# Reading an antibody interface on ZapA

The target is the cell division protein ZapA from Prevotellaceae: MAEENNKLHIKLHVYDTDISVNVLRDDEAYYRRAAKLITDTVNTYAAVFKGRKTDKELLYMALIDIALRFEKESGRNDTAPYSDILGKLTSEIEEALK

The starting binder is an antibody Fv with a heavy chain (HC) and a light chain (LC): VH: EVQLVESGGGLVQPKGSLKLSCAASGFTFSSHIMNWVRQAPGKGLEWVARIDSKSSNYATYYADSVKDRFTISRDDSQSMLYLQMNNLKTEDTAMYYCVRTFQLKLALVNLEYFDYWGQGTLVTVSA VL: DIQMTQSTSSLSASLGDRVTISCRASQDVDYNVNWYQQKPDGTVKVLIYYADNLQSGVPSRFSGSGSGTDYSLTISNLEQEDIATYFCQQSYTVLATFGGGTKLEIK

In silico complex, binder last:
């Protein structure tokens, strides 16, 4: 009951795709920041390569970029919970692109 | 508006010394890689020296032709780039340009180019 | 050091022509080639960066292409203001090197 009232159905615009997710109200900002980070990173690689790479390649390049930032931060801080969240978002994005 | 203004050029005898300056404005100087590029009369462009930004610990690099004779330096508080030139040779006669590097550094891409050039200051080394 | 070779040192063309200036690197530079224009008064500006990206404010009649060791600058619909010397430059290493330049003249 209380957990259902504390959930939101939101639509994230990620690069060229909308992804619907149900999130805790306290987590909504993190989801929106993650969607923006992914979109900005993909667009940066797309601008550099100007169609020399497929959308799939650009998405993996952005994914590597973001995952590497996370791995470097985890080496400093040991943030296993963030690792789980990023892994989940990555899987959702790859499925949305199929 | 990005501006780069060189000064300190002139006539100097061989084995002499000269210090070039470049006044920068219109951008956050401390966050940019800076260079000197020169052009001898009737010749092409030759990169001379580079100094990285504060975030890369001000690392310096020199062309072999000037190594151990020239020193690049910067003063981020004054937005100034310098080139100290010692033991000058006639082959150092050139127009010296202050040049900014644009860098985009991503995990999978590192691209750089010289996006802004000053008008140059002429150094003439002759007896 | 990586050598950059512009085999053509001087090129004559007519207004409205399409001209191509070539640049060869001594090794694969993975698109890290930039092109600069030096006007007769000595002023220099970047035209193309990372092989084929047009700098903001540069006319679209300029384009770049190439890969590996072989790169080109193309000017379509040549105009009087395009009289200049064109230099390629590699940015694959921090020790930047320039081609020898190609001087473009209008017949």
């Amino acid at each position: 009951m209380a957990e259902e009232n504390n959930k939101l159905h939101i639509k994230l615009h990620v690069y060229d795709t909308d992804i619907s997710v149900n999130v805790l109200r306290d987590d909504e900002a993190y989801y929106r920041r993650a969607a923006k980070l992914i979109t900005d990173t993909v667009n940066t690689y797309a601008a550099v390569f100007k169609g020399r790479k497929t959308d799939k390649e650009l998405l993996y390049m952005a994914l590597i970029d973001i995952a590497l930032r996370f791995e470097k931060e985890s080496g400093r801080n040991d943030t296993a919970p963030y690792s789980d969240i990023l892994g989940k978002l990555t899987s959702e994005i790859e499925e949305a692109l199929k | 508006e990005v501006q780069l203004v060189e000064s300190g050029g002139g006539l100097v005898q061989p084995k002499g010394s000269l210090k070039l300056s470049c006044a920068a404005s219109g951008f956050t100087f401390s966050s940019h890689i800076m260079n000197w590029v020169r052009q001898a009369p009737g010749k092409g462009l030759e990169w001379v020296a580079r100094i990285d930004s504060k975030s890369s610990n001000y690392a310096t690099y020199y062309a072999d032709s000037v190594k151990d004779r020239f020193t690049i330096s910067r003063d981020d508080s004054q937005s100034m780039l310098y080139l100290q030139m010692n033991n000058l040779k006639t082959e150092d006669t050139a127009m010296y340009y202050c040049v900014r590097t644009f860098q985009l550094k991503l995990a999978l891409v590192n691209l750089e180019y010289f996006d802004y050039w000053g008008q140059g200051t002429l150094v003439t080394v002759s007896a | 050091d990586i050598q950059m070779t512009q085999s053509t040192s001087s090129l004559s063309a007519s207004l409205g022509d399409r001209v191509t200036i070539s640049c060869r690197a001594s090794q694969d530079v993975d698109y890290n080639v930039n092109w600069y224009q030096q006007k007769p008064d000595g002023t220099v500006k970047v035209l193309i960066y990372y092989a084929d990206n047009l700098q903001s404010g540069v006319p679209s009649r300029f384009s770049g292409s190439g890969s590996g060791t072989d790169y080109s600058l193309t000017i379509s619909n040549l105009e009087q203001e395009d009289i200049a010397t064109y230099f390629c430059q590699q940015s694959y290493t921090v020790l930047a090197t320039f081609g020898g330049g190609t001087k473009l003249e209008i017949k």

The site is largely helical, comprising Thr44, Tyr45, Ala47, Val48, Phe49, Met61, Ile64, Asp65 and Leu68, with Lys50 and Arg52 in a loop. Binder residues carry HC or LC and are numbered sequentially along each chain; unprefixed residues are ZapA's.

Initially, CDR-H3 lies along the helices, with HC Leu108 against Tyr45, Met61 and Ile64. LC Tyr50 rests on Val48, while LC Tyr31 and LC Asp52 meet Arg52.

Every structure and binding outcome here is computed, not measured. Each mutant is built from and compared with the reference, the best design so far.

## CDR-L2 and the ZapA loop

Can you tell whether LC D52N with LC N53H damages the interface?

Prediction: No, binding likely benefits. LC Asp52's salt bridge to Arg52 gives way to a hydrogen bond from the LC Asn52 backbone to Lys50. Where LC Asn53 only grazed ZapA, histidine lies against Val48 and Lys50 and hydrogen-bonds to the Val48 backbone. A ring that both packs and bonds plausibly suits this edge, offsetting some lost CDR-H3 contacts, though neither mutation is tested alone. The pair enters the reference.

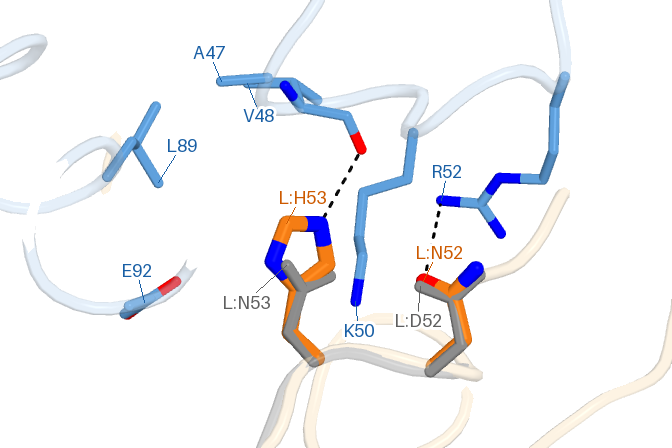
LC N53H and LC D52N near Val48, Lys50 and Arg52, with the old binder laid onto the new pose (old side chains gray, new orange, target residues blue). Only one of the repeated predictions is pictured each time, with dashes for its possible hydrogen bonds; some don't hold up in repeat predictions, and the text doesn't count them.

Do HC F102D, LC Y50E and LC H53V compromise binding?

Prediction: Yes, binding is compromised. LC Glu50 trades tyrosine's packing on Val48 for a salt bridge to Arg52. LC Val53 still touches Val48 but loses the hydrogen bond and the Lys50 contact. The pose shifts, and LC Asn52 releases Lys50; HC position 102 makes no lasting contact either way. The new charge pair apparently cannot repay these losses.

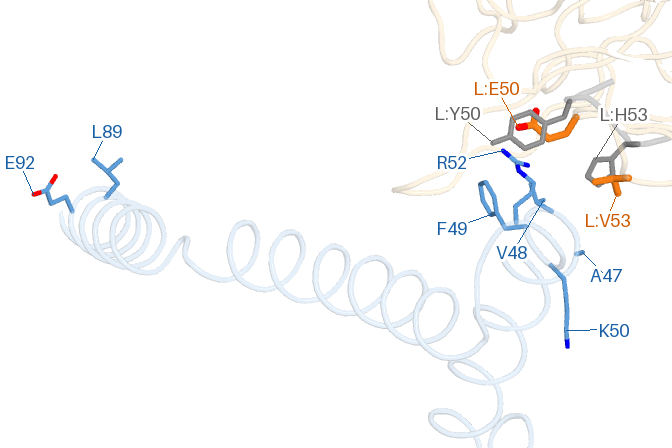
LC H53V and LC Y50E beside Val48, Lys50 and Arg52.

## CDR-H3 and the helical surface

If HC L108I and LC H53M were made, would binding suffer?

Prediction: Yes, severely, and no reliable pose emerges. Isoleucine branches closer to the backbone than leucine and may fit Tyr45, Met61 and Ile64 poorly, while methionine cannot reproduce histidine's hydrogen bond. Either could be responsible.

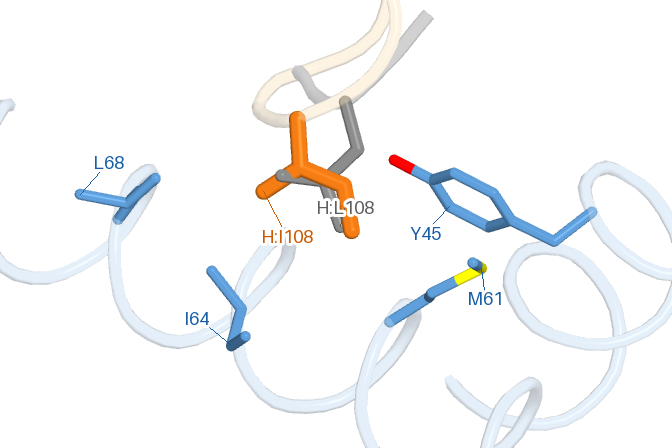
HC L108I with Tyr45, Met61, Ile64 and Leu68.

How do HC L106Q, HC L108R and HC Y113H affect affinity?

Prediction: Affinity falls sharply, with the binder's placement uncertain. HC Leu106 had covered Thr44 and Tyr45, and HC Leu108 the neighboring hydrophobic patch; HC Tyr113 had no stable contact. Bringing an amide and a charge onto this greasy surface probably costs hydration without adequate return.

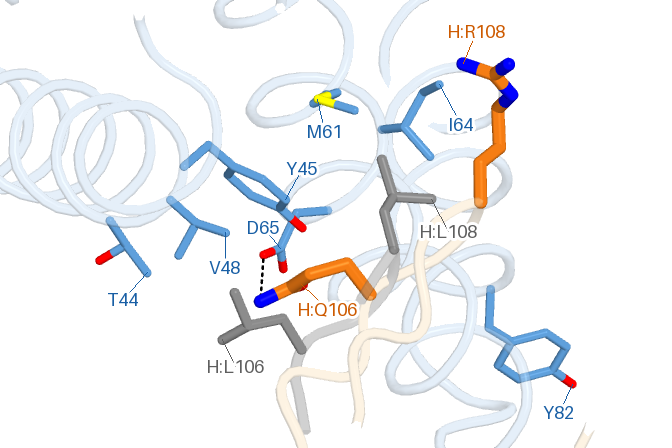
HC L106Q and HC L108R near Thr44, Tyr45, Met61 and Ile64.

If HC F102L and HC L108Y were the only differences from the reference, would binding stay the same?

Prediction: No, it would decrease. HC Tyr108 keeps leucine's packing partners and its backbone hydrogen bond to Tyr45, and HC Leu102 stays off the target. The contacts do not explain the decline, although a hydroxyl may be awkward in this hydrophobic patch.

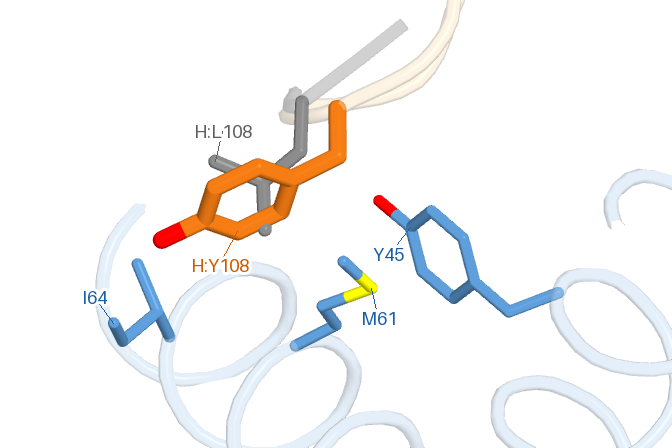
HC L108Y against Tyr45, Met61 and Ile64.

What would you anticipate from HC S30G, HC V109L and LC N52D?

Prediction: Essentially no change in binding. HC Val109 touched Tyr45, Val48 and Phe49, whereas leucine keeps only Val48. LC Asp52 restores the Arg52 salt bridge while retaining the bond to Lys50, and HC position 30 remains out of contact. Gains and losses may cancel, and the reference stands.

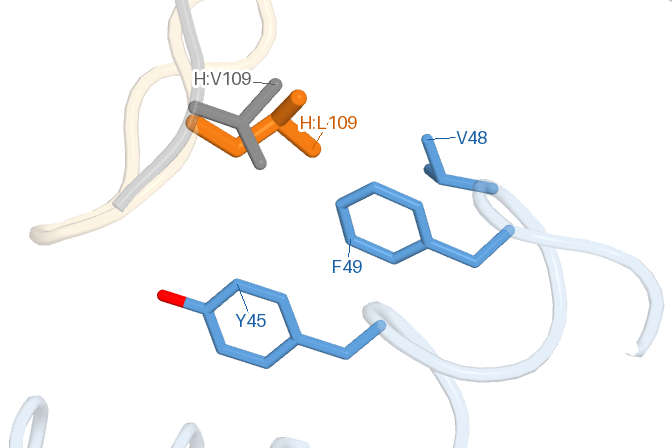
HC V109L beside Tyr45, Val48 and Phe49.

Does HC F102Y damage the interface?

Prediction: No, binding likely holds. Neither ring touches ZapA consistently, so the added hydroxyl presumably has little to gain or disturb. The reference keeps phenylalanine.

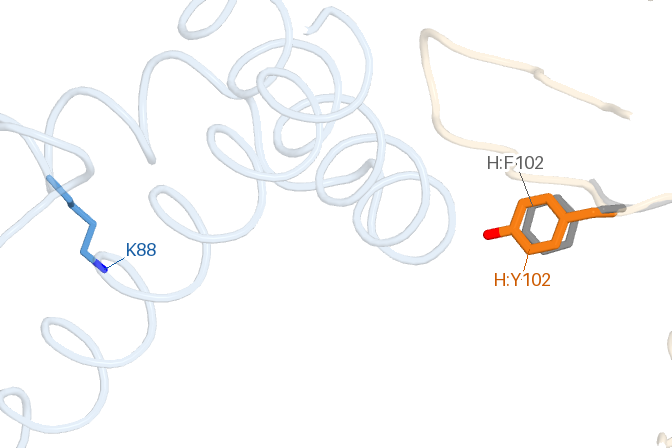
HC F102Y with Lys88.

## CDR-L1, CDR-L2 and CDR-H3 across the site

Does LC Y31F compromise binding?

Prediction: No, binding is intact. The pose shifts, but phenylalanine lies against Arg52 as tyrosine did. Aromatic faces suit arginine's flat, charged group, and the hydroxyl appears dispensable. The reference is unchanged.

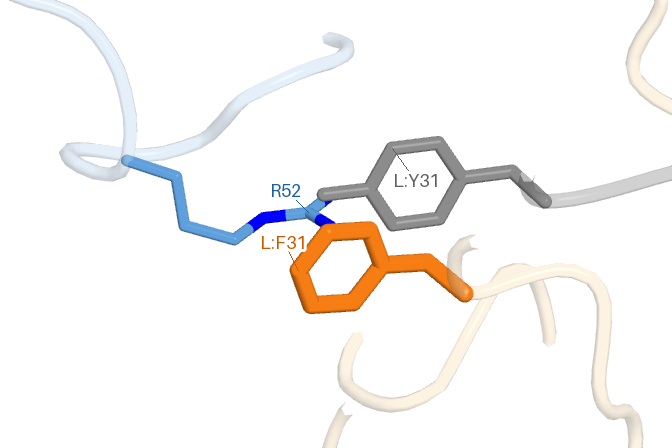
LC Y31F beside Arg52.

With HC F102N, HC L108W and LC Y31F, would binding suffer?

Prediction: No, it would improve. HC Trp108 keeps leucine's contacts and adds a hydrogen bond to the Met61 backbone, as an indole NH can. LC Phe31 stays on Arg52, which LC Tyr50 now hydrogen-bonds to as well, while HC Asn102 remains off the target. Tryptophan is the likeliest contributor, though this mutant cannot isolate it. All three mutations join the reference.

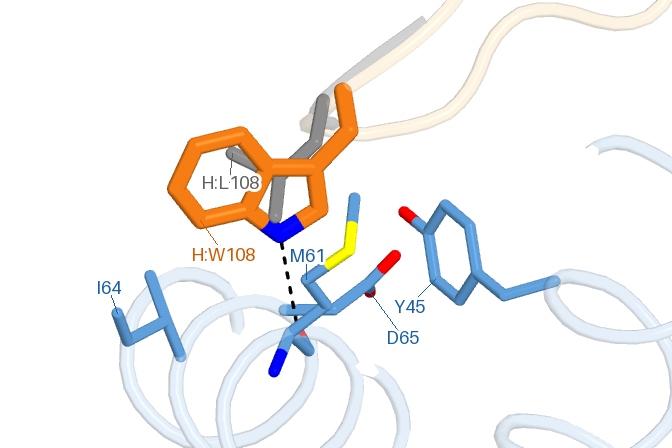
HC L108W with Tyr45, Met61, Ile64 and Asp65.

Evaluate the effect of HC V109K, LC F31Y and LC Y50R on affinity.

Prediction: Affinity drops steeply, leaving no trustworthy pose. Lysine replaces a valine nestled against Val48 and Phe49, and arginine replaces the tyrosine bridging Val48 and Arg52. Positive charges beside hydrophobic residues and Arg52 are the likely trouble, since LC Tyr31 served equally well earlier.

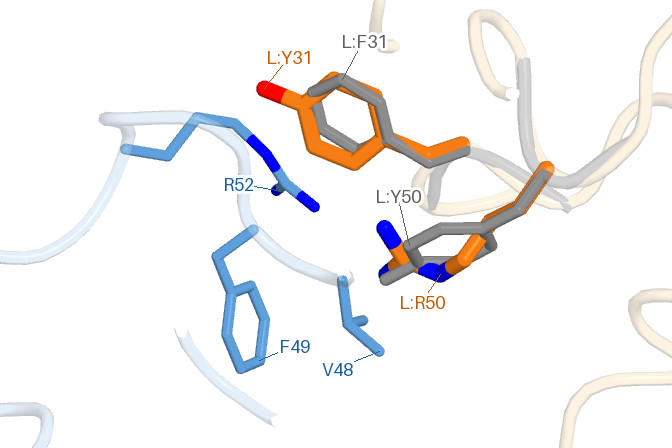
LC Y50R and LC F31Y near Val48, Phe49 and Arg52, with the mutant laid onto the earlier design's pose.

Would binding remain the same with HC L104Y, HC L106I and LC H53W?

Prediction: No, it would decrease greatly, and the complex cannot be modelled with confidence. HC Leu104 only brushed Val48, but HC Leu106 rested on Tyr45, and LC His53 bonded to the Ala47 and Val48 backbones. Bulkier rings and altered branching may spoil that fit, suggesting that hydrophobicity alone is insufficient.

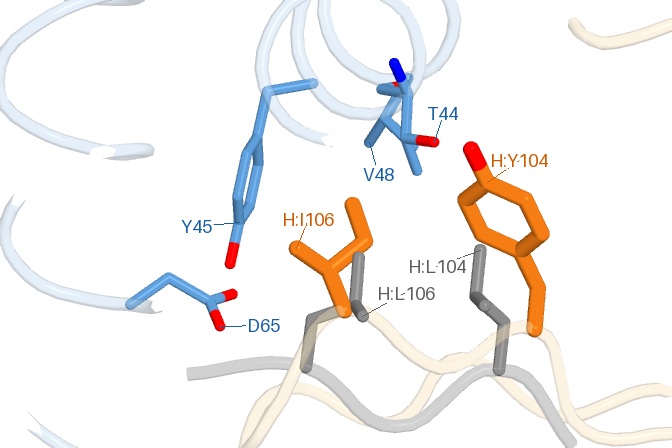
HC L106I and HC L104Y near Thr44, Tyr45 and Val48, with the mutant laid onto the earlier design's pose.

If you tried HC A107R, LC F31W and LC Y50L, what would you expect?

Prediction: A large decline in binding. HC Arg107 keeps alanine's contacts with Tyr45 and Asp65 and reaches Leu68, but brings its charge close to Lys72. LC Leu50 loses tyrosine's hydrogen bond and scarcely reaches Val48 or Arg52, while LC Trp31 still lies on Arg52. Repulsion and lost packing could both contribute.

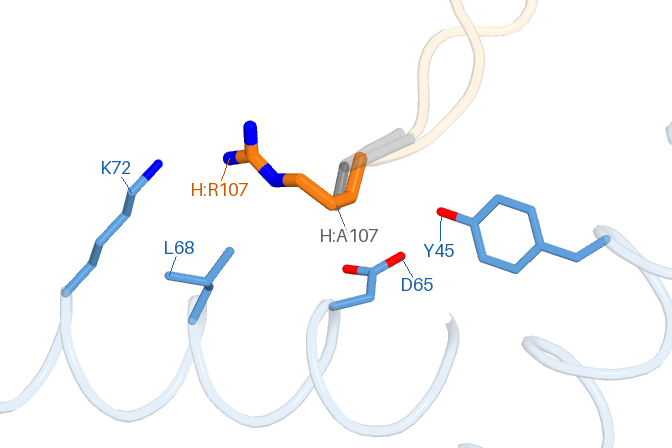
HC A107R among Tyr45, Asp65, Leu68 and Lys72.

Can you tell whether LC N32Y harms the interface?

Prediction: No, it likely benefits binding. Neither asparagine nor tyrosine at this CDR-L1 position holds a contact with ZapA, so the contacts leave the gain unexplained. Support for the neighboring binder loops is one possibility. The mutation is carried into the reference.

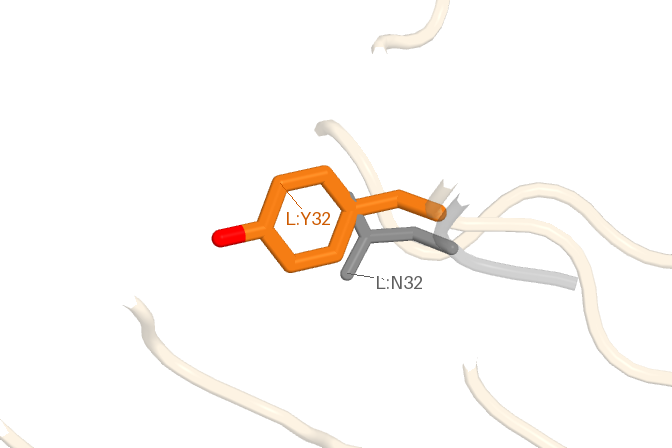
LC N32Y, with no target residue close enough to be drawn.

Does HC W108L compromise binding?

Prediction: Yes, binding weakens. Leucine still packs against Tyr45, Met61 and Ile64, but the hydrogen bond to the Met61 backbone disappears. HC Val109 also loses Val48, and LC Tyr50 its bond to Arg52. This single reversal shows that tryptophan contributes, perhaps by seating the whole binder as well as through its own bond.

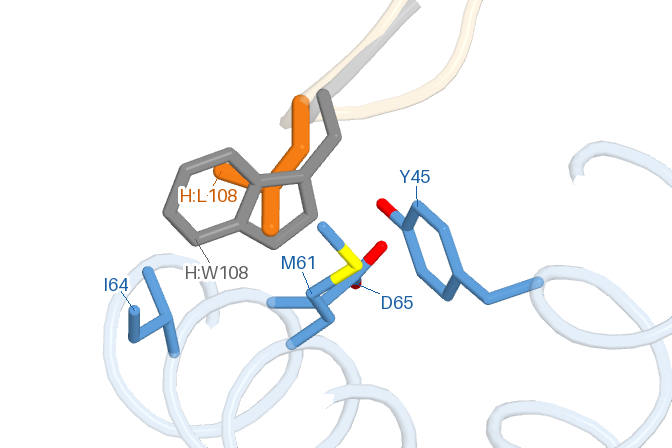
HC W108L with Tyr45, Met61, Ile64 and Asp65.

If HC L106E, LC Y50N and LC N52G were made, would binding suffer?

Prediction: Yes, heavily, with no dependable pose. Glutamate puts a charge where leucine covered Tyr45, and asparagine is probably too short to span Val48 and Arg52. Glycine could retain the backbone bond to Lys50 but may loosen CDR-L2. These effects cannot be separated.

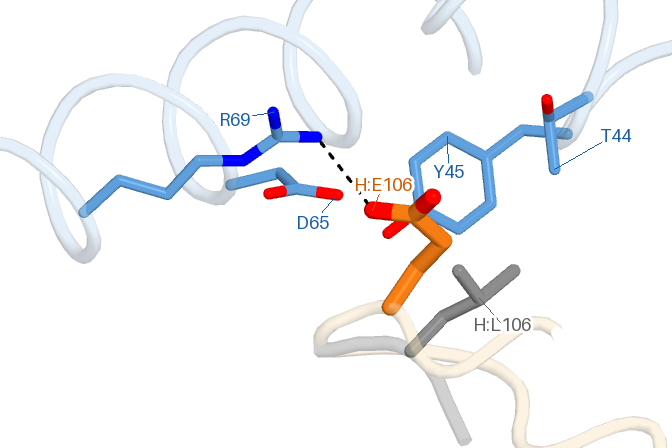
HC L106E near Thr44, Tyr45, Asp65 and Arg69.

What do HC W108L, LC F31G and LC N52D do to affinity?

Prediction: Affinity decreases. Leucine again forfeits the Met61 hydrogen bond, and LC Gly31 has no ring to lay against Arg52. LC Asp52 regains its salt bridge, but LC Tyr50 loses its bond to that same arginine. The charge pair does not rescue the mutant.

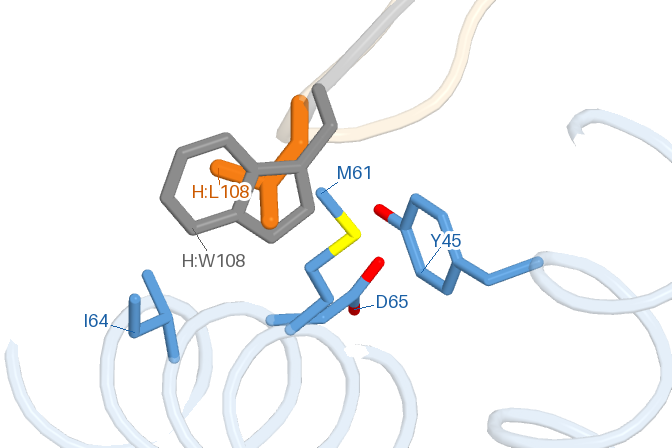
HC W108L beside Tyr45, Met61 and Ile64.

## The whole interface

The best design is the reference established by LC N32Y, which also carries HC F102N, HC L108W, LC Y31F, LC D52N and LC N53H. It is predicted to bind far better than the start, with a confidently modelled interface.

Its sequence is: VH: EVQLVESGGGLVQPKGSLKLSCAASGFTFSSHIMNWVRQAPGKGLEWVARIDSKSSNYATYYADSVKDRFTISRDDSQSMLYLQMNNLKTEDTAMYYCVRTNQLKLAWVNLEYFDYWGQGTLVTVSA VL: DIQMTQSTSSLSASLGDRVTISCRASQDVDFYVNWYQQKPDGTVKVLIYYANHLQSGVPSRFSGSGSGTDYSLTISNLEQEDIATYFCQQSYTVLATFGGGTKLEIK

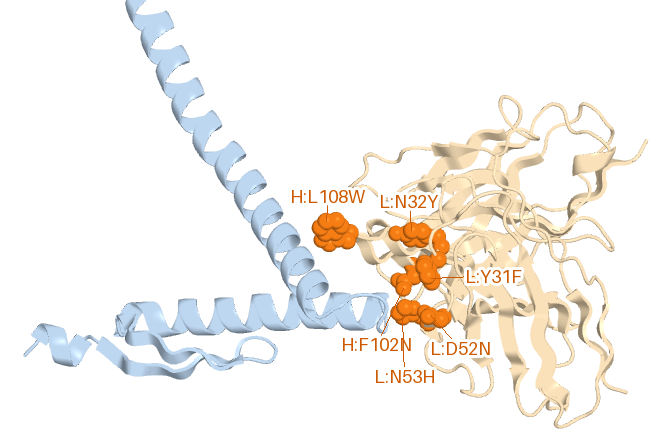
The final complex, with ZapA pale blue, the binder pale orange and side chains that differ from the start as orange spheres.

On the helices, the predictions favor tryptophan at HC 108, covering Tyr45, Met61 and Ile64 while bonding to the Met61 backbone. Around it they favor HC Leu106 on Tyr45, a small HC Ala107 whose backbone bonds to Tyr45, and an aliphatic HC 109 against Val48.

Toward the ZapA loop, they favor LC Tyr50 between Val48 and Arg52, LC His53 bonding to the Ala47 and Val48 backbones, and phenylalanine or tyrosine at LC 31 against Arg52. LC 52 reaches Lys50 through its backbone as either asparagine or aspartate. LC Tyr32 helps without a steady contact.

The predictions disfavor charges at HC 106 through 109, isoleucine at HC 106 or 108, and replacing LC Tyr50 or LC His53, although these warnings all come from combined mutations. No mutant that adds a salt bridge to Arg52 comes out ahead; this site appears to prefer well-fitted hydrophobic and aromatic side chains, secured by hydrogen bonds involving the backbone.